# Designing an Antibody Fv against an Acyl-CoA Thioesterase

The target was an acyl-CoA thioesterase from an unclassified Sediminibacterium, and the chosen site posed a mixed chemical problem. Lysines and aspartates sat close together on its surface, so a charge that suited one neighbor could repel the next. Between them lay a nonpolar patch of methionine, alanine and glycine, which offered little to a charged side chain. A binder had to satisfy both kinds of surface at once.

The binder was an antibody Fv, with a heavy chain (HC) and a light chain (LC), each numbered sequentially from its first residue. Structures and binding outcomes alike were computed, the latter from interface scores on predicted complexes; nothing was measured.

Target sequence: MNRIKINLPEHFSFSTHLQIRVTDLNYGGHVGNDTVLSLLQEARQQFLQSRGYAELQVESYGLIMADAMVEYKKEMNHLDQIKIEIVATDFDKMGFDLYYKVTIQKNGEEILAVRAKTGMMLFDYQIGKKVSMTDKIIAVLH

Starting design, HC then LC: VH: EVQLEQSGAELMKPGASVKISCKATGYIFTNLFIEWIKQRPGHSLEWIGEIIIQLNDTYYNEKVKGKVTFTADASSNTAYMQLSSLTSEDSAVYYCARLFRSSNYWGQGTTLTVSS VL: DIELTQSPATLSVTPGDSVSLSCRASQSISKRLHWYQQKSHESPRLLIKYANRLQSGIPSRFSGSGSGTDFTLSINSVETEDFGVYFCQQSVSDPDTFGGGTKLDIK

In silico complex, binder last:
Amino acid sequence: MNRIKINLPEHFSFSTHLQIRVTDLNYGGHVGNDTVLSLLQEARQQFLQSRGYAELQVESYGLIMADAMVEYKKEMNHLDQIKIEIVATDFDKMGFDLYYKVTIQKNGEEILAVRAKTGMMLFDYQIGKKVSMTDKIIAVLH
Amino acid sequence: EVQLEQSGAELMKPGASVKISCKATGYIFTNLFIEWIKQRPGHSLEWIGEIIIQLNDTYYNEKVKGKVTFTADASSNTAYMQLSSLTSEDSAVYYCARLFRSSNYWGQGTTLTVSS
Amino acid sequence: DIELTQSPATLSVTPGDSVSLSCRASQSISKRLHWYQQKSHESPRLLIKYANRLQSGIPSRFSGSGSGTDFTLSINSVETEDFGVYFCQQSVSDPDTFGGGTKLDIK
Repeated sequence: MNRIKINLPEHFSFSTHLQIRVTDLNYGGHVGNDTVLSLLQEARQQFLQSRGYAELQVESYGLIMADAMVEYKKEMNHLDQIKIEIVATDFDKMGFDLYYKVTIQKNGEEILAVRAKTGMMLFDYQIGKKVSMTDKIIAVLH
Repeated sequence: EVQLEQSGAELMKPGASVKISCKATGYIFTNLFIEWIKQRPGHSLEWIGEIIIQLNDTYYNEKVKGKVTFTADASSNTAYMQLSSLTSEDSAVYYCARLFRSSNYWGQGTTLTVSS
Repeated sequence: DIELTQSPATLSVTPGDSVSLSCRASQSISKRLHWYQQKSHESPRLLIKYANRLQSGIPSRFSGSGSGTDFTLSINSVETEDFGVYFCQQSVSDPDTFGGGTKLDIK
């Protein structure tokens, strides 16, 4: 399996804090890969809400995910306090990228746990077709 | 990393049809978006259209309406482009590509030669 | 459709020269203009995204500028590996459109 390496942007425009719950753990006692994607989804919803949007409500449209890349750096464990930073960038005719930086907050230090990127595409769910990004949506998500 | 592998070169007679394939590998859980680009010798790149494989959603440049048909096999992550009623104007290199910033990948190109 | 007009069509230079390639859009496209390099018998390679964002692995002698309708790709001190054709592309709307290309040739 090829290792994924993600170069994060220097600036993030949103952050949120979450605590790792016992229900986030796999049988081995740490956060499994599927749960990482769920944590990113929660942070993404909060980011969109901070911009007045939701995953299914970006103006009169919604979003679909075109791709996802996740680089796992450190295991996250029960009761870890994590910060998830998000920025939207690389806007084009059909969508944008979201970059995620997940750090464990421990003893005054930040420990890198996850780097991730999801490609998002603007989509009209009523007709099942992609739609073009607008300058308004780009400005709001920036 | 995403890799796009196209089918090999084709030599065709006028009036025939040809189908070019583009197989994507290395992707993680996505709605796979494939664009098709034409380049005639000595000419610029021309966007033919695109398909979202899992949705079977197709989008065509108006200039190729009736010439091109996109299909896909979602189980193999393979997109297909069929060109019909071939003429010498269809002789070109055809690329499949994924042009998002995070996914800017190009296939190796498929050379189509249409000769009498 | 958004037309992209590149100039000059051909630019002949000696290695070590600095050059600028122009791309003009038929309407404002903000910064949604991208630059590609294509060498003979190869697929295009993305150099610059969003007018001025140099891509990973591309030498720093490449830079881009512009917004709206007028865009420039600059190559500071051309090297022999830089000869080929350069295309601009807009990502504002369907259909994607590309400029006619500028061929960078050895003098």

In the starting model, HC Phe33 and HC Phe100 covered target Met94 and its nonpolar neighbors. HC Glu50, LC Asp94 and LC Asp96 paired with target Lys93, the first two also with target Lys130. HC Arg98 paired with target Asp67, and LC Arg53 with target Asp90.

## HC CDR3 and LC CDR3

The first design combined two HC CDR3 substitutions, Arg98Phe/Ser102Ile. Its predicted effect was strongly negative, and the parent sequence stayed as it was. Arg98 had formed a salt bridge with target Asp67, while Ser102 had hydrogen-bonded to target Asp97 through both backbone and side chain and packed against target Lys117. The variant's model settled on no dependable pose, so its new contacts could not be read. Two nonpolar side chains probably could not replace the lost charge and polarity, though the pair leaves their shares unknown.

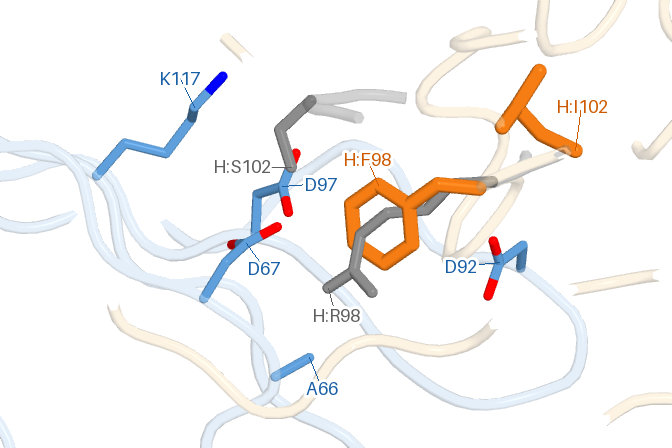
HC Arg98Phe/Ser102Ile laid onto the earlier design's pose, with the old side chains in gray, the new ones in orange and target Ala66, Asp67, Asp92, Asp97 and Lys117 in blue. The close-ups each come from a single predicted structure, whose polar contacts are dashed; the description keeps to bonds found in a majority of the models.

In LC CDR3, the next design carried Ser91Ala. Computed binding was essentially unchanged, and the substitution was not carried forward. Ser91 had met target Lys93 through a hydrogen bond between the two backbones, and Ala91 kept it. The serine hydroxyl had made no listed contact of its own, which probably explains why its removal cost so little.

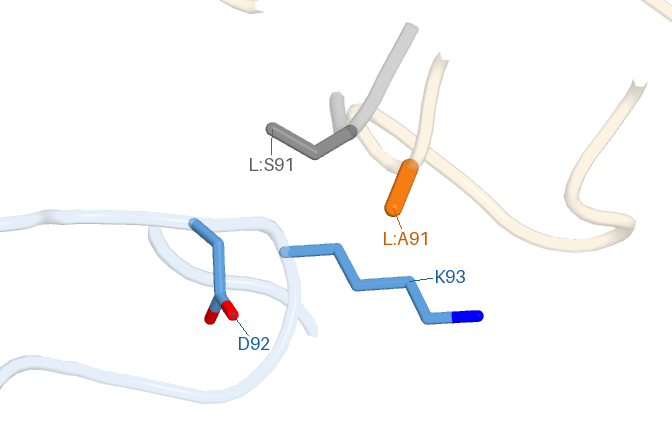
LC Ser91Ala, shown with target Asp92 and Lys93.

## The HC CDR2 tip and LC CDR3

At the tip of HC CDR2, Leu55Tyr was tried. The modelled interaction held level, and Leu55 remained in the parent sequence. Leu55 had packed on target Phe123; Tyr55 kept that contact and also reached target Ile64. Nearby, HC Asp57 gained contacts with target Lys129 and Lys130, but HC Ser102 lost its side-chain hydrogen bond to target Asp97, and LC Arg32 its salt bridge with target Asp135. These gains and losses may have offset each other.

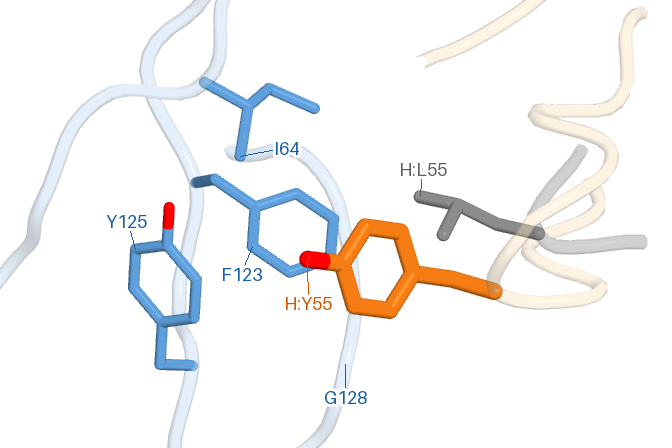
HC Leu55Tyr, shown with target Ile64, Phe123, Tyr125 and Gly128.

Back at LC position 91, the next design introduced Ser91Arg. Predicted binding was stronger, and Arg91 entered the parent sequence. The backbone hydrogen bond to target Lys93 survived, and the new side chain formed a salt bridge with target Asp92. It also lay close to the like charge of Lys93. The attraction to Asp92 probably outweighed that repulsion.

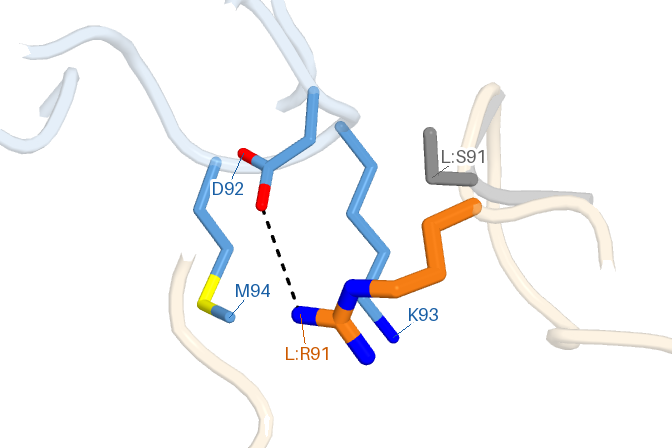
LC Ser91Arg, shown with target Asp92, Lys93 and Met94.

A few residues along the same loop, LC Asp96His was tested alone. Computed binding went down sharply, so Asp96 was kept. The aspartate had formed a salt bridge with target Lys93. The histidine variant gave no trustworthy pose, so what replaced that contact is unknown. Loss of the negative charge facing a lysine is the likeliest reason.

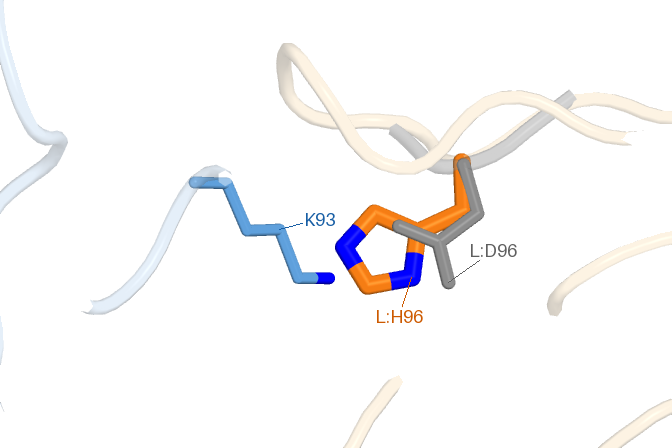
LC Asp96His laid onto the earlier design's pose, shown with target Lys93.

## HC CDR1, HC CDR2 and the nonpolar patch

The following design paired HC Phe33Trp in CDR1 with LC Arg91Asp in CDR3. The predicted effect was strongly negative, and neither change was kept. Phe33 had packed on target Met94 and Met121; Trp33 held both and added target Ala66. At position 91, the salt bridge to target Asp92 and the backbone bond to target Lys93 both disappeared, leaving Asp91 only packed against Lys93. HC Glu50 also lost its salt bridge with Lys93. An aspartate placed near target Asp92 was probably unfavorable, but the tryptophan's share cannot be separated.

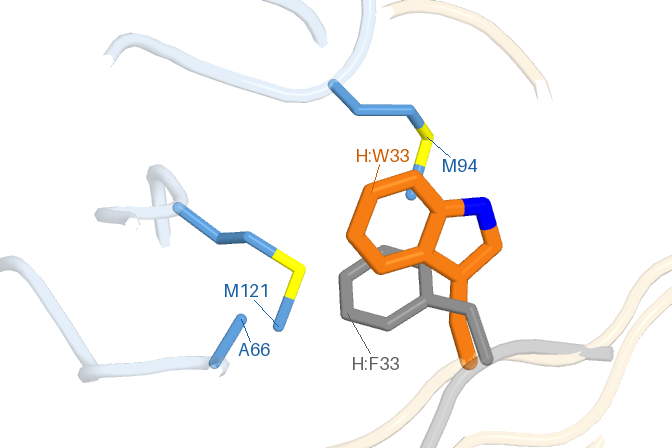
HC Phe33Trp, shown with target Ala66, Met94 and Met121.

Two nonpolar HC residues then became charged together: Ile52Glu in CDR2 and Phe100Lys in CDR3. The modelled interaction got weaker, and the parent sequence was retained. Ile52 had packed on target Met121, whereas Glu52 made only a marginal contact with target Lys130. Phe100 had covered target Ala66, Met94 and Gly119; Lys100 lost that packing and came near the like charge of target Lys93. HC Phe33 also let go of Met94. Charged groups probably suited this nonpolar patch poorly, although the pair does not show which substitution mattered more.

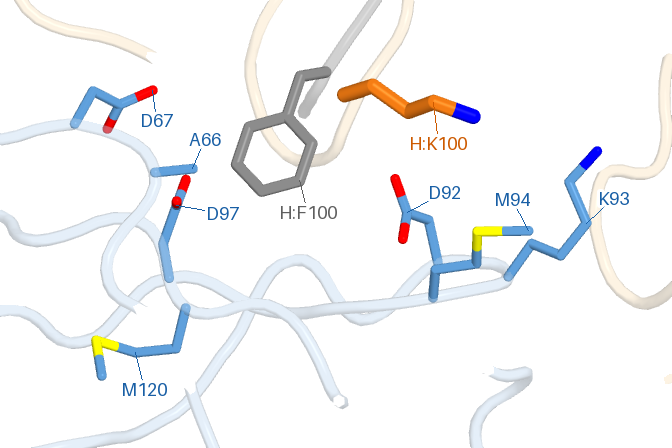
HC Phe100Lys, shown with target Ala66, Asp67, Asp92, Lys93, Met94, Asp97 and Met120.

Position 100 was next changed by itself, as HC Phe100Arg. Predicted binding was much weaker, and Phe100 stayed. In place of the phenylalanine's firm packing, Arg100 made only glancing contacts with the patch, including target Ala66, Met94 and Met121. HC Thr30 and Asn31 lost backbone hydrogen bonds to Ala66, and LC Arg32 lost its salt bridge with target Asp135. A charged side chain was probably a poor substitute for an aromatic one against this largely nonpolar surface.

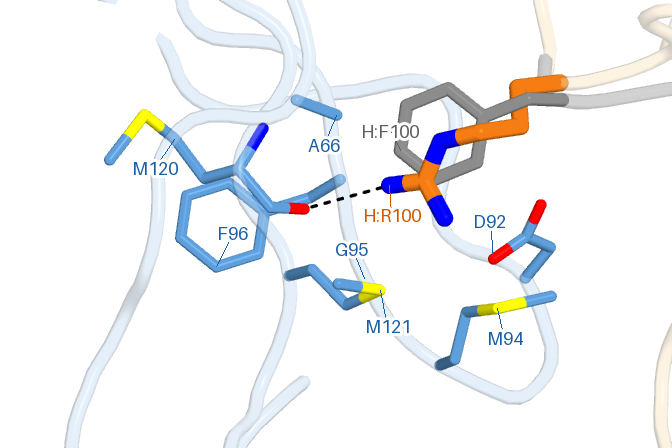
HC Phe100Arg, shown with target Ala66, Asp92, Met94, Gly95, Phe96, Met120 and Met121.

## LC CDR2 and HC CDR1

In LC CDR2, Tyr50Lys/Arg53Gly was tried as a pair. Computed binding fell by a large margin, and both original residues were retained. Tyr50 had packed on target Asp90 and Phe91 and used its side chain to hydrogen-bond to their backbones; Arg53 had formed a salt bridge with Asp90. Lys50 took up a salt bridge with Asp90, but Gly53 had no lasting contact with the target. One new charge pair probably did not replace the aromatic packing and the lost arginine, though the two effects were not isolated.

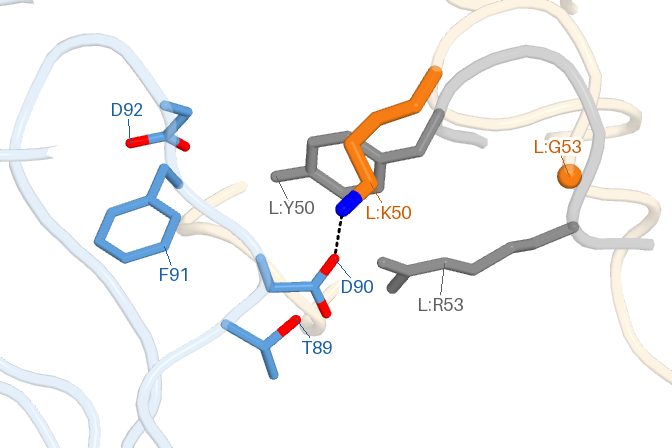
LC Tyr50Lys/Arg53Gly, shown with target Thr89, Asp90, Phe91 and Asp92.

In HC CDR1, Glu35Asp shortened an acidic side chain while keeping its charge. The predicted effect was neutral, and Glu35 stayed. It had only grazed target Met94, and Asp35 made no lasting contact. A few contacts shifted around HC Tyr27, Phe29 and Thr30. With so little contact at stake, a small change in length probably mattered little.

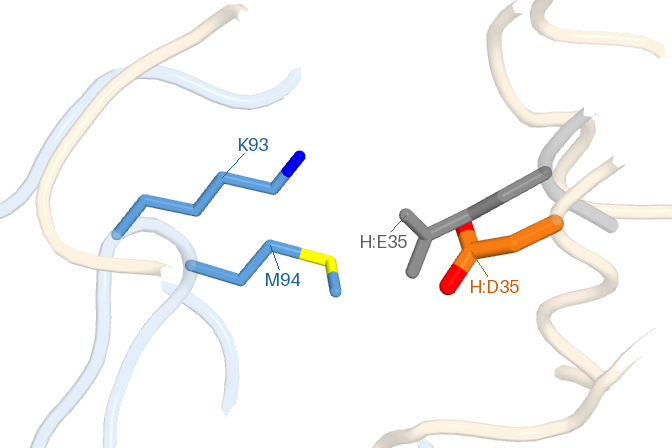
HC Glu35Asp, shown with target Lys93 and Met94.

## The tips of HC CDR2 and CDR3

The next design joined Leu55Phe in HC CDR2 to Arg101Gly in HC CDR3. The modelled interaction got stronger, and both substitutions entered the parent sequence. Position 55 moved from packing on target Phe123 to packing on target Ile64. Arg101 gave up a salt bridge with target Asp97 and packing on target Phe96, while Gly101 formed a backbone hydrogen bond to target Asp92. HC Ser102 gained a backbone hydrogen bond to Asp97, but LC Tyr50 lost its hydrogen bonds to target Asp90 and Phe91. This exchange does not clearly account for the gain, nor does it divide the credit.

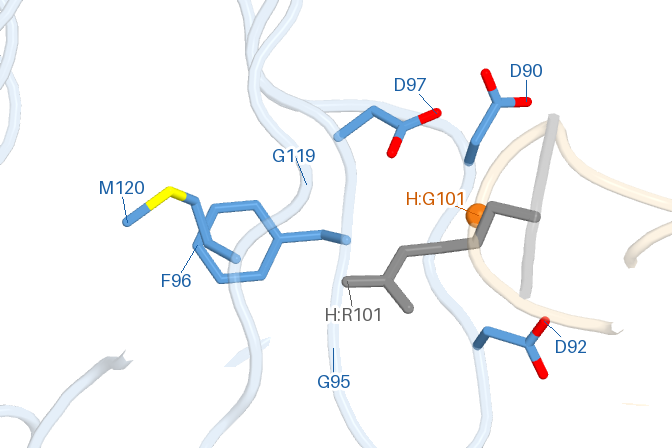
HC Arg101Gly, shown with target Asp90, Asp92, Gly95, Phe96, Asp97, Gly119 and Met120.

HC Asn31Gln/Gly101Ser followed. Predicted binding stayed about where it was, and neither substitution was adopted. Asn31 had packed on target Ala66 and hydrogen-bonded to the backbone of target Met65; Gln31 packed on Ile64 and Ala66 and gained a backbone bond to Ala66. Ser101 kept the backbone bond to target Asp92 and added side-chain hydrogen bonds to the backbones of Asp90 and Phe96. The contacts do not explain why these additions brought no computed benefit.

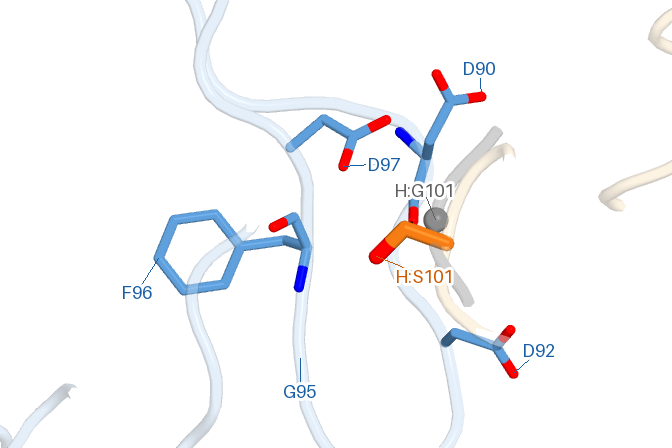
HC Gly101Ser, shown with target Asp90, Asp92, Gly95, Phe96 and Asp97.

HC Phe55Val tested the CDR2 tip alone. Computed binding barely moved, and Phe55 was kept. Phe55 had packed on target Ile64, while the smaller Val55 had no steady contact. That packing probably contributed little to the prediction.

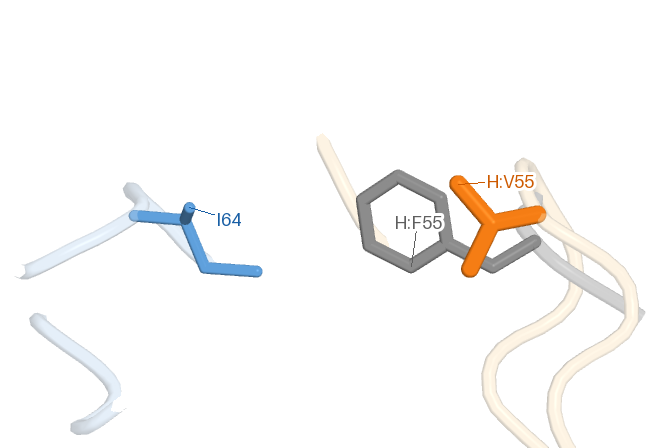
HC Phe55Val, shown with target Ile64.

Another design combined HC Phe100Tyr with LC Ser93Thr. Predicted binding was weaker, and the parent sequence was unchanged. Tyr100 kept most of the phenylalanine's packing, lost that on target Met120, and gained side-chain hydrogen bonds to the backbones of Met120 and Met121. HC Gly101 lost its backbone bond to target Asp92. LC position 93 only brushed target Lys93 and Ser132 before and after. The added hydroxyl may have suited the nonpolar patch poorly, but the pair leaves this open.

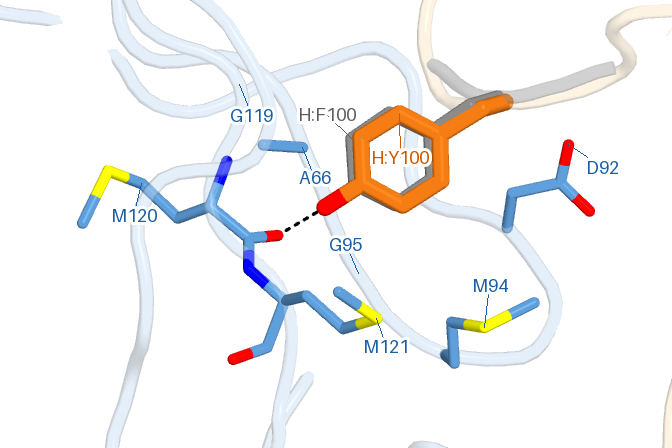
HC Phe100Tyr, shown with target Ala66, Asp92, Met94, Gly95, Gly119, Met120 and Met121.

## The whole interface and what it favors

The overall best was the parent sequence carrying LC Ser91Arg and HC Leu55Phe/Arg101Gly. Its predicted binding was far stronger than the starting design's, with moderate confidence in the modelled interface.

Best design, HC then LC: VH: EVQLEQSGAELMKPGASVKISCKATGYIFTNLFIEWIKQRPGHSLEWIGEIIIQFNDTYYNEKVKGKVTFTADASSNTAYMQLSSLTSEDSAVYYCARLFGSSNYWGQGTTLTVSS VL: DIELTQSPATLSVTPGDSVSLSCRASQSISKRLHWYQQKSHESPRLLIKYANRLQSGIPSRFSGSGSGTDFTLSINSVETEDFGVYFCQQRVSDPDTFGGGTKLDIK

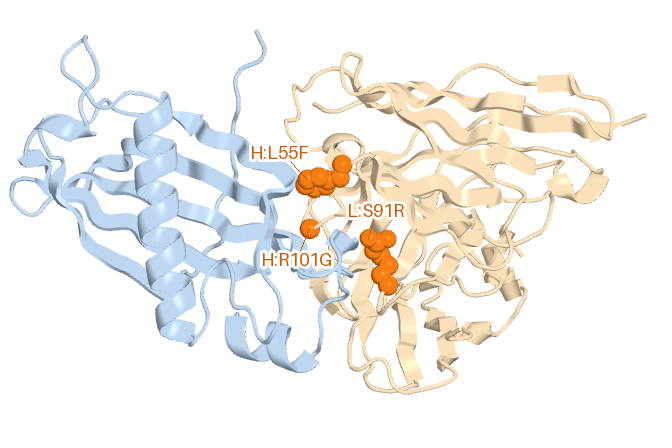
The whole final complex, with the target in pale blue, the binder in pale orange and the side chains that differ from the start as orange spheres.

The predictions favored an aromatic, uncharged side chain at HC position 100, over target Ala66, Met94 and Met121. Arginine alone was strongly unfavorable there; lysine and tyrosine also appeared in weaker designs, each alongside another change. HC Phe33 and Ile52 covered the same patch, but their own importance was not isolated.

Around that patch, charge had to match its neighbor. Aspartate at LC position 96 suited target Lys93, and its replacement by histidine was costly in the prediction. Arginine at LC position 91 suited target Asp92, whereas serine and alanine there were equivalent to each other; aspartate appeared only in a much weaker double change. HC Arg98 and Ser102 were best left in place together, as were LC Tyr50 and Arg53, with each residue's share unresolved.

HC position 55 tolerated varied side chains, and HC position 35 accepted either acid. At HC position 101, glycine came with a gain and serine held level, though each arrived with a partner. The predictions advised against putting charge into the nonpolar patch, removing the acid that faces Lys93, or counting added contacts as added affinity.